Mutating an antibody Fv against a Cyclobacteriaceae DUF4325 domain-containing protein

Target sequence: MEKIVNLLEFRGEGSTLFTGRPQGVSAREKLNLKDLDESQYNVKVIIPKGTTSFNPSFFLGLFFDSIKKMGLNRFKSKYKFVYEDEDDRVGNVLKGHVNEAFMHAENSLKNRTSLKKLFS

Starting Fv: VH: EVQLQQSGAELVKPGASVKLSCTASGFSATDGGAHWVKQRPEQGLEWIGRILPEHEVTKYDPKFQGKATITADTSSNSAYLQLSSLTSEDTAVYYCSRGPKGTGMVYWGQGTLVTVSA VL: DIQMTQSPSSLSASLGGKVTITCKASQDVRDRLAWYQHKPGKGPRLLIHYASELLPGIPSRFSGSGSGRDYSFSISNLEPEDIATYYCLQDLFTNTFGGGTKLEIK

A model of the two together, with the target as the first chain:
């Protein structure tokens, strides 16, 4: 079973950028990703054509709680990214942004674990 | 050699639906998108939309939202255009087109004439 | 939606001459602009993409230029086989053809 999540409405009109952690958090809420995380669906996330930057801050606002809940490996198995702009000169850049965001998510999990120990 | 073979001409009545086909040879379904383009008599080209067959992801020109439905069948290397609620404005030649990733609409079918007549 | 205004709508020129066709976009299309040749009874032919990059096998007498909202396409050393209708296409977000330019050789 598969669901399609298109990010187009969360990129400003005429804009080529996805940016801002608050904007990512807002998109997460509108898309109800909490319910999708708990579902049996595999999810295709569409990064729409014309995107030139998929900022790690936006990614983390959108997906950090999913990654924290299920772990990085299960997240990558459940969530697949489709780069609607098939041009490799754009697609390779966007893939790099997503990979960077995964690295940031892993680092944040380590830091949050350390902070949690301090407050326990 | 890449070839796109489109289905034959259609004569249909207003209010009906029609489904056009486009089958590729020499081009894999995973190599790029399948596009549909409309040309009315004595008019220019209009992009209808496209599907990424590997992912079944579509995009349409807003003018064709609700009019056109694009689907694909990767096992037969085919793409389809369904037109609903036909009117005389839908009388046109419809082209399918495919292209390698990053190159746009490179390979084109021969066109399919759809005539909507009472 | 991005609108494309293509000029002129028709054009007549002499063999061996040069013609220029323009397209203006309603907003910046970031060089995501292509030029197509369309002859009756055939599918369109992609000549140029990314505003100025010729496709393999396209003669160098075809050229494109421009940026932002304003783009130009030229054919030099016109030949009889260049009789066609030419279209620009923006492909930044969706795809939008210009209105076309019918080229005749006098």
């Amino acid at each position: 079973m598969e669901k399609i999540v298109n990010l187009l409405e969360f990129r400003g009109e005429g804009s080529t950028l996805f940016t801002g952690r608050p904007q990512g958090v807002s998109a997460r809420e509108k898309l109800n990703l909490k319910d999708l995380d708990e579902s049996q669906y595999n999810v295709k996330v569409i990064i729409p054509k014309g995107t030139t930057s998929f900022n790690p801050s936006f990614f983390l606002g959108l997906f950090f709680d999913s990654i924290k809940k299920m772990g990085l490996n299960r997240f990558k198995s459940k969530y697949k990214f489709v780069y609607e702009d098939e041009d490799d000169r754009v697609g390779n850049v966007l893939k790099g942004h997503v990979n960077e965001a995964f690295m940031h998510a892993e680092n944040s999990l380590k830091n949050r674990t350390s902070l949690k120990k301090l407050f326990s | 050699e890449v070839q796109l073979q489109q289905s034959g001409a259609e004569l249909v009545k207003p209010g009906a639906s029609v489904k056009l086909s486009c089958t590729a040879s020499g081009f894999s379904a995973t190599d790029g998108g399948a596009h549909w383009v409309k040309q009315r008599p004595e008019q220019g080209l209009e992009w209808i939309g496209r599907i990424l067959p590997e992912h079944e992801v579509t995009k349409y020109d807003p003018k064709f939202q609700g009019k056109a439905t694009i689907t694909a069948d990767t096992s037969s290397n085919s793409a389809y255009l369904q037109l609903s609620s036909l009117t005389s404005e839908d009388t046109a030649v419809y082209y399918c087109s495919r292209g390698p990733k990053g190159t746009g609409m490179v390979y084109w079918g021969q066109g399919t004439l759809v005539t909507v007549s009472a | 939606d991005i609108q494309m205004t293509q000029s002129p709508s028709s054009l007549s020129a002499s063999l061996g001459g040069k013609v220029t066709i323009t397209c203006k976009a309603s907003q910046d299309v970031r060089d995501r602009l292509a030029w197509y040749q369309h002859k009756p009874g055939k599918g369109p032919r992609l000549l140029i993409h990314y505003a100025s990059e010729l496709l393999p096998g396209i003669p160098s007498r075809f050229s494109g230029s421009g940026s932002g909202r304003d783009y130009s396409f030229s054919i030099s050393n016109l030949e009889p086989e260049d009789i066609a209708t030419y279209y620009c296409l923006q492909d930044l977000f969706t795809n939008t053809f210009g209105g076309g330019t019918k080229l005749e050789i006098k």

The site centered on an acidic target loop, E84 to D87, running from a strand (V82) into a helix (D88, R89). Beside it lay the strand residues K44 and I46, a loop carrying K49 and G50, and another spanning R11 to T16. Antibody residues are marked VH or VL and numbered sequentially along each chain; unmarked residues are the target's.

Each effect came from comparing modelled interfaces, so structures and outcomes alike were computed rather than measured. Every step was built on, and compared with, the incumbent, meaning the best design up to that point.

Step 1. VH K101N, in CDR-H3, was predicted to be tolerated. The lysine had rested against E86 without forming a salt bridge, and the shorter asparagine only grazed E86 and D88, while VH H35 picked up a hydrogen bond to E86. The lysine's charge apparently contributed little, or its loss was offset. With no gain, the starting design stayed the incumbent.

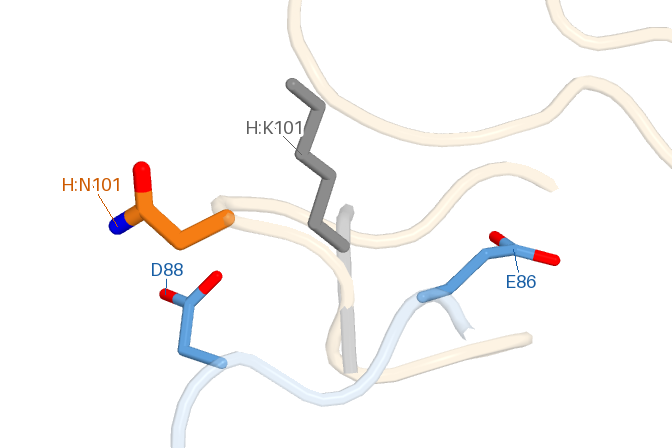
VH K101N near E86 and D88, with the old side chain in gray, the new one in orange and target residues in blue. The close-ups each come from a single predicted structure, whose polar contacts are dashed; the discussion ignores those that don't recur across predictions.

Step 2. VL L92I, in CDR-L3, left predicted binding essentially unchanged and was not kept. Both residues made the same backbone-to-backbone hydrogen bond with G50. That contact did not involve the side chain, which plausibly explains why one aliphatic isomer could stand in for the other.

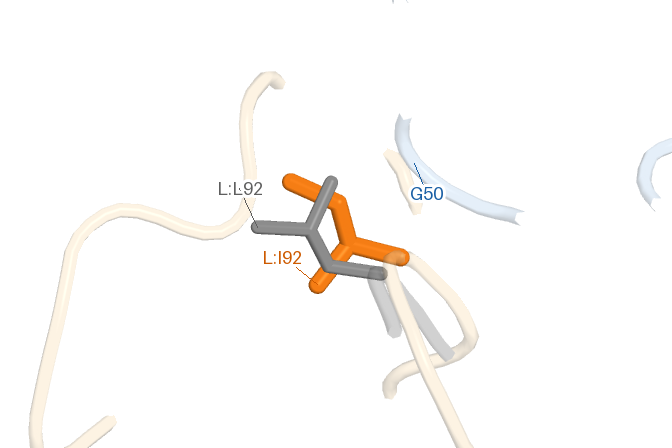
VL L92I beside target G50.

Step 3. VH L52P with VH E56K, both in CDR-H2, gave a far poorer predicted binder, and the pair was dropped. The leucine had lain against E86, the glutamate had no consistent target contact, and the variant could not be placed reliably. Proline may have distorted the loop, but the charge reversal came with it, so neither mutation could be blamed alone.

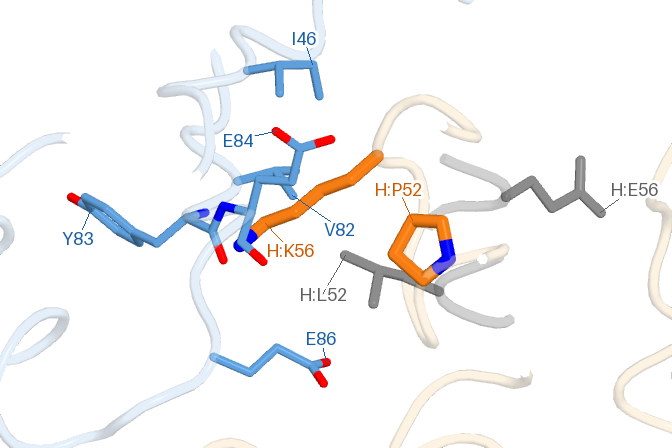
VH L52P and VH E56K laid onto the earlier design's pose, near I46, V82, Y83, E84 and E86.

Step 4. VL Y50F, in CDR-L2, was expected to reduce affinity and was rejected. Phenylalanine still packed against D87 and R89, but lacked the hydroxyl that had hydrogen-bonded to D87. The bond from VH H35 to E86 appeared again without rescuing the variant. A ring with a polar tip seemed to suit this charged surface better.

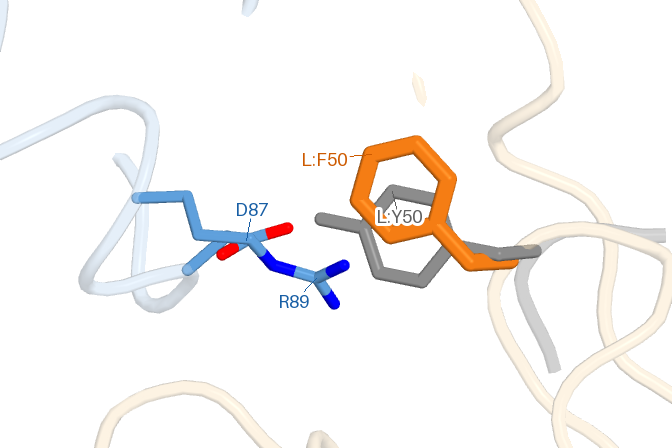
VL Y50F against D87 and R89.

Step 5. VL F93Y, in CDR-L3, was predicted to be severely damaging, so the phenylalanine stayed. It had nestled among R11, G14, T16 and G50, whereas the tyrosine variant had no dependable binding mode. Glycines let a ring come close to the target backbone, and there may have been neither room nor a partner for an added hydroxyl.

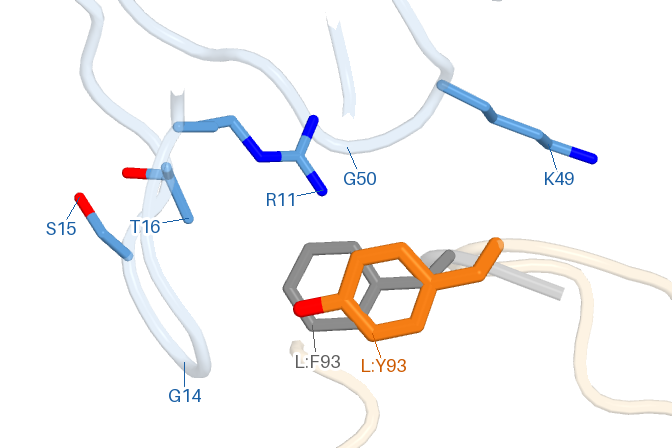
VL F93Y among R11, G14, S15, T16, K49 and G50.

Step 6. VH R50K, in CDR-H2, made a poorer predicted binder and was set aside. Arginine had both packed against E84 and formed a salt bridge with it. Lysine instead hydrogen-bonded to the E84 backbone and put its charge near the similarly charged K49. Positive charge alone was evidently insufficient; the reach and broad guanidinium group of arginine probably mattered.

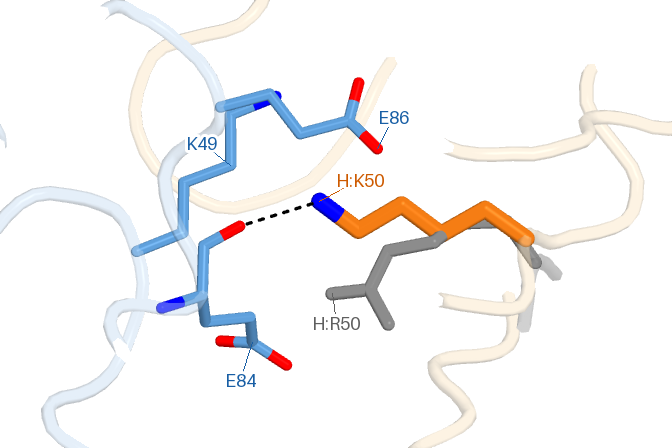
VH R50K with K49, E84 and E86.

Step 7. VH G33N, in CDR-H1, was expected to reduce affinity sharply and was discarded. The glycine backbone had hydrogen-bonded to E86, and with asparagine the complex was too uncertain to read contacts from. A side chain here may have crowded E86 or disfavored a backbone shape that glycine adopts easily.

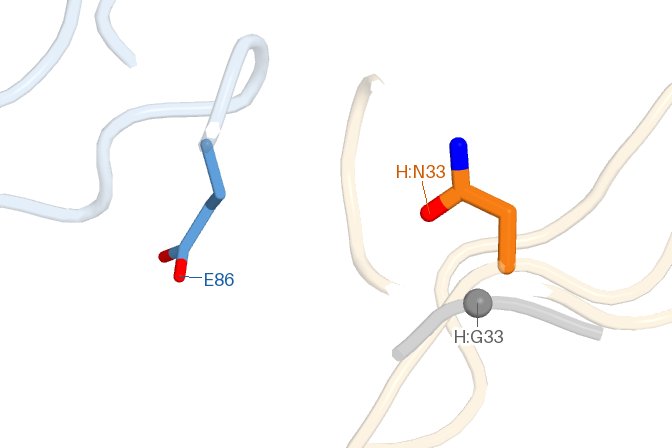
VH G33N next to E86.

Step 8. VH R50H together with VL F93L yielded a much poorer predicted binder, and neither was kept. No trustworthy pose emerged. Histidine, shorter and mostly neutral, was unlikely to maintain the E84 salt bridge, and leucine lacked the flat ring that had lain among R11, G14, T16 and G50. Either change, or both, could have been responsible.

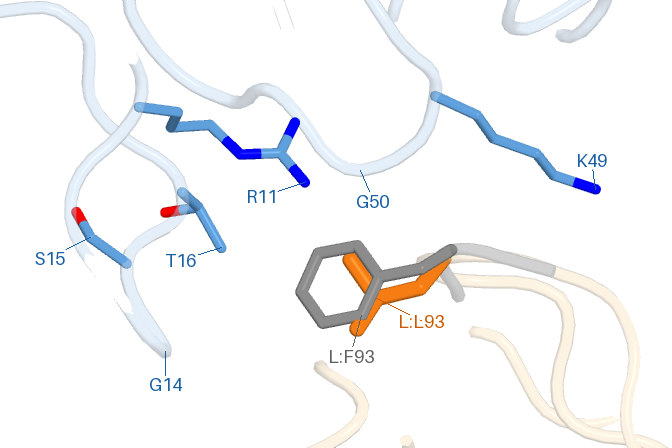
VL F93L amid R11, G14, S15, T16, K49 and G50.

Step 9. VH R50K plus VH K101Y was predicted to be highly damaging, leaving the incumbent in place. The original residues had contacted E84 and E86 respectively, and the variant lacked a convincing pose. VH R50K alone had cost less, which suggested that tyrosine added harm, at least in this background. Since asparagine had been tolerated at VH 101, bulk beside the acidic loop was a likelier cause than lost charge.

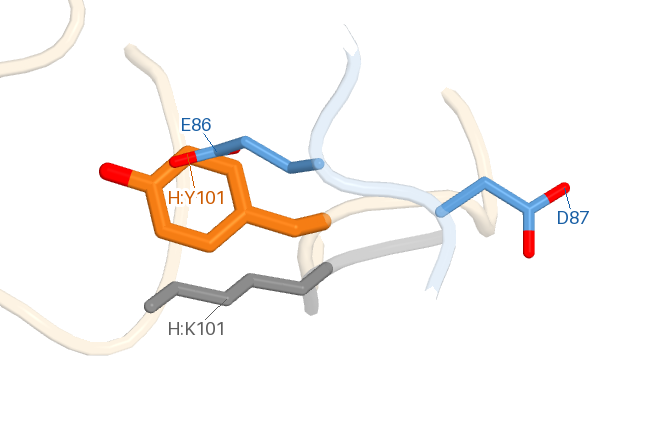
VH K101Y overlaid on the earlier design's pose, near E86 and D87.

Step 10. VH M105V, in CDR-H3, was predicted to be advantageous and became the incumbent. Neither residue touched the target consistently. VH H35 gained its hydrogen bond to E86, but that had also happened in steps 1 and 4 without benefit, so the contacts did not really explain the result. The smaller, branched valine may have helped settle the loop from behind.

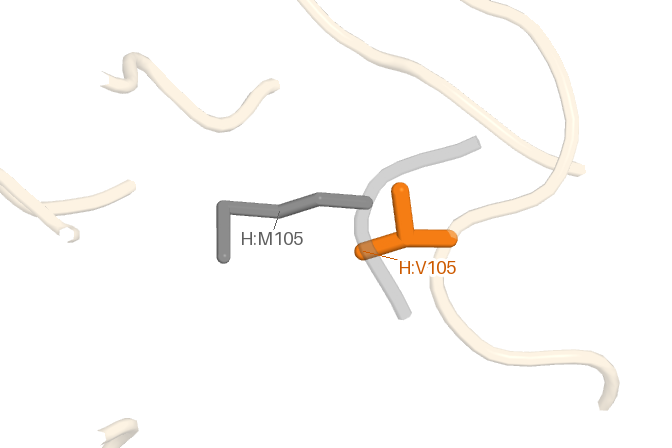
VH M105V, with no target residue close enough to be drawn.

Step 11. VL L92Y was expected to reduce affinity and was not adopted. Tyrosine hydrogen-bonded to R11 and leaned on G50, but the backbone bond to G50 disappeared. Its neighbor VL F93 also lost contact with T16 and G50 and touched L8 instead. Unlike isoleucine, the large ring seemed to rearrange CDR-L3, costing more than its new contacts returned.

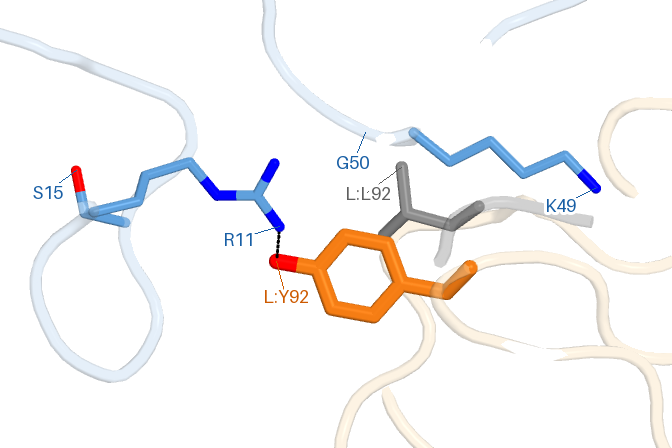
VL L92Y with R11, S15, K49 and G50.

Step 12. VL Y50F, now on the VH M105V background, was again a poorer predicted binder, and tyrosine was retained. Both rings packed against D87 and R89, and this incumbent showed no steady hydrogen bond to D87 to lose. The contacts therefore did not account for the drop, although the repeat supported a preference for the hydroxyl.

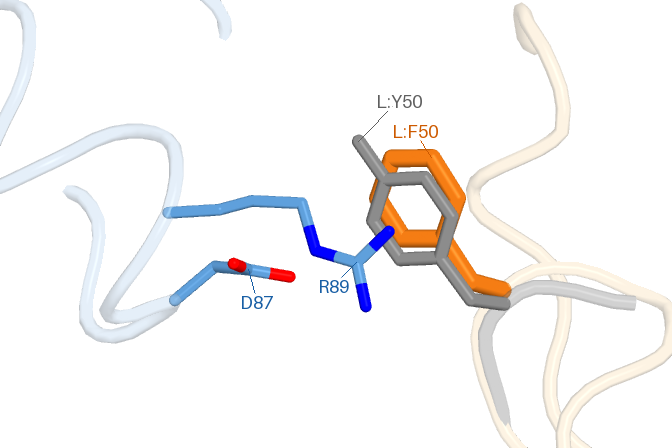
VL Y50F beside D87 and R89.

Step 13. VH G32K, in CDR-H1, was expected to enhance affinity and was carried forward. Glycine had scarcely reached E86, whereas lysine formed a salt bridge with D88; VH H55 also gained packing against K44. The long, positive side chain probably helped by reaching an acidic group that had lacked a partner.

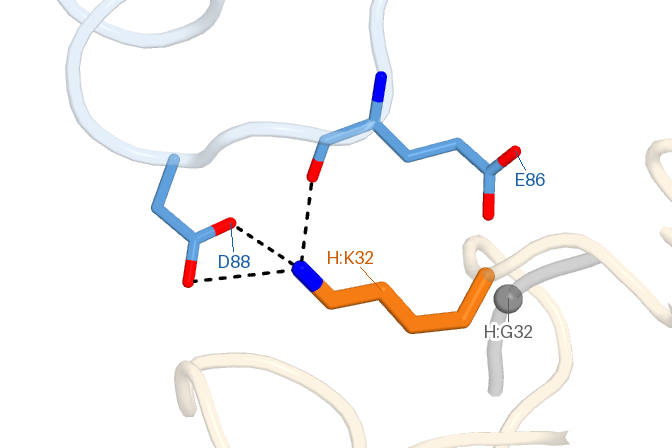
VH G32K near E86 and D88.

Step 14. VH H55Y in CDR-H2 with VH G99R in CDR-H3 produced a better predicted binder, which took over as incumbent. Tyrosine kept the backbone hydrogen bond to K44 and the packing on V82, though not the packing on K44. Arginine lay against E86, where glycine had made no steady contact. VH K32 settled against E86 and D88, while also nearing the positive K95. Lost were the VH G33 bond to E86 and the packing of VH R50 on E84 and VL R30 on T16. An aromatic ring beside valine and extra positive charge by the acidic loop were both plausible benefits, but their shares could not be separated.

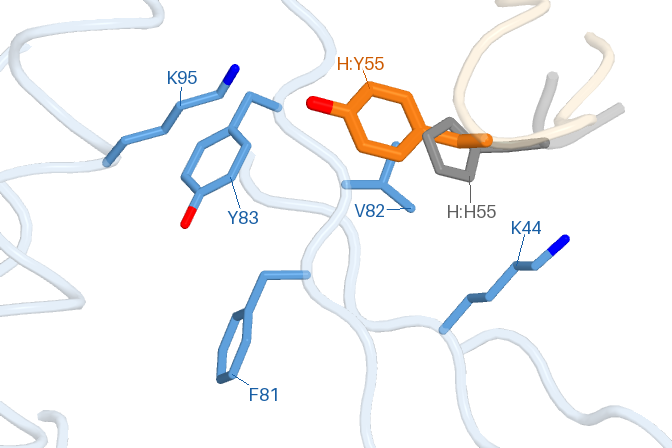
VH H55Y with K44, F81, V82, Y83 and K95.

Step 15. VH Y55R was predicted to be damaging, so the incumbent stood. Arginine preserved the K44 backbone bond and the V82 contact and added packing against K80. VH K32 traded its packing on E86 and D88 for a bond to the E86 backbone and moved away from K95, while the VH G33 and VL R30 contacts returned. A positive side chain near K44 and K80 may have been less welcome than a neutral ring, though the shifts elsewhere left that uncertain.

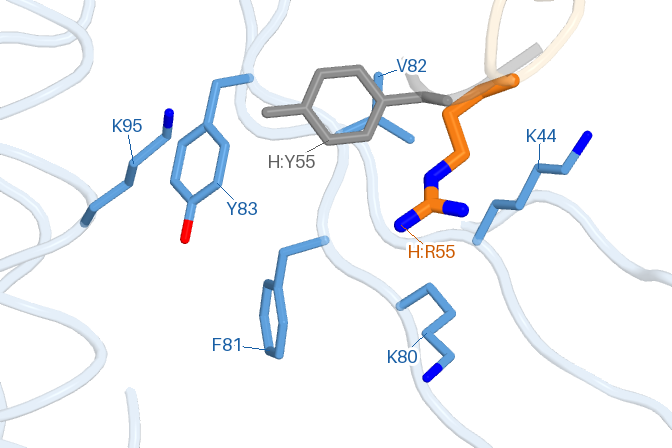
VH Y55R with K44, K80, F81, V82, Y83 and K95.

The best design was the one from step 14, carrying VH G32K, H55Y, G99R and M105V. It was a far better predicted binder than the start, with a confidently modelled interface.

Final Fv: VH: EVQLQQSGAELVKPGASVKLSCTASGFSATDKGAHWVKQRPEQGLEWIGRILPEYEVTKYDPKFQGKATITADTSSNSAYLQLSSLTSEDTAVYYCSRRPKGTGVVYWGQGTLVTVSA VL: DIQMTQSPSSLSASLGGKVTITCKASQDVRDRLAWYQHKPGKGPRLLIHYASELLPGIPSRFSGSGSGRDYSFSISNLEPEDIATYYCLQDLFTNTFGGGTKLEIK

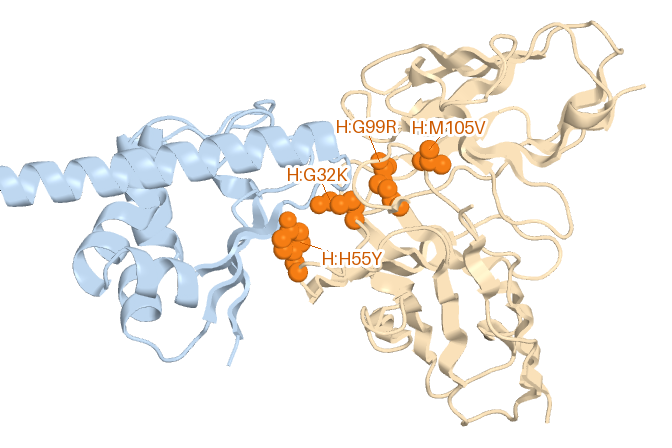
The final complex, target in pale blue and Fv in pale orange, with side chains that differ from the start as orange spheres.

Overall, the predictions favored long, positive side chains matched to individual acids: VH R50 and VH K59 for E84, VL R32 for D85, and VH K32 for D88. E86 was surrounded by VH K32, H35, L52 and R99. Where the target turned basic, the partners were different, with VL E53 pairing with R89 and the neutral VH Y55 lying on V82 beside K44. VH K59, VL R32 and VL E53 were never mutated, so their roles rested on modelled contacts alone.

The predictions also favored tyrosine at VL 50 for D87, phenylalanine at VL 93 (whose backbone bonded to K49 in the final model), an aliphatic residue at VL 92, glycine at VH 33 and valine at VH 105. They argued against shortening VH R50, placing arginine at VH 55, adding bulk at VH 33 or VL 92 and probably VH 101, and swapping phenylalanine and tyrosine at either VL 50 or VL 93.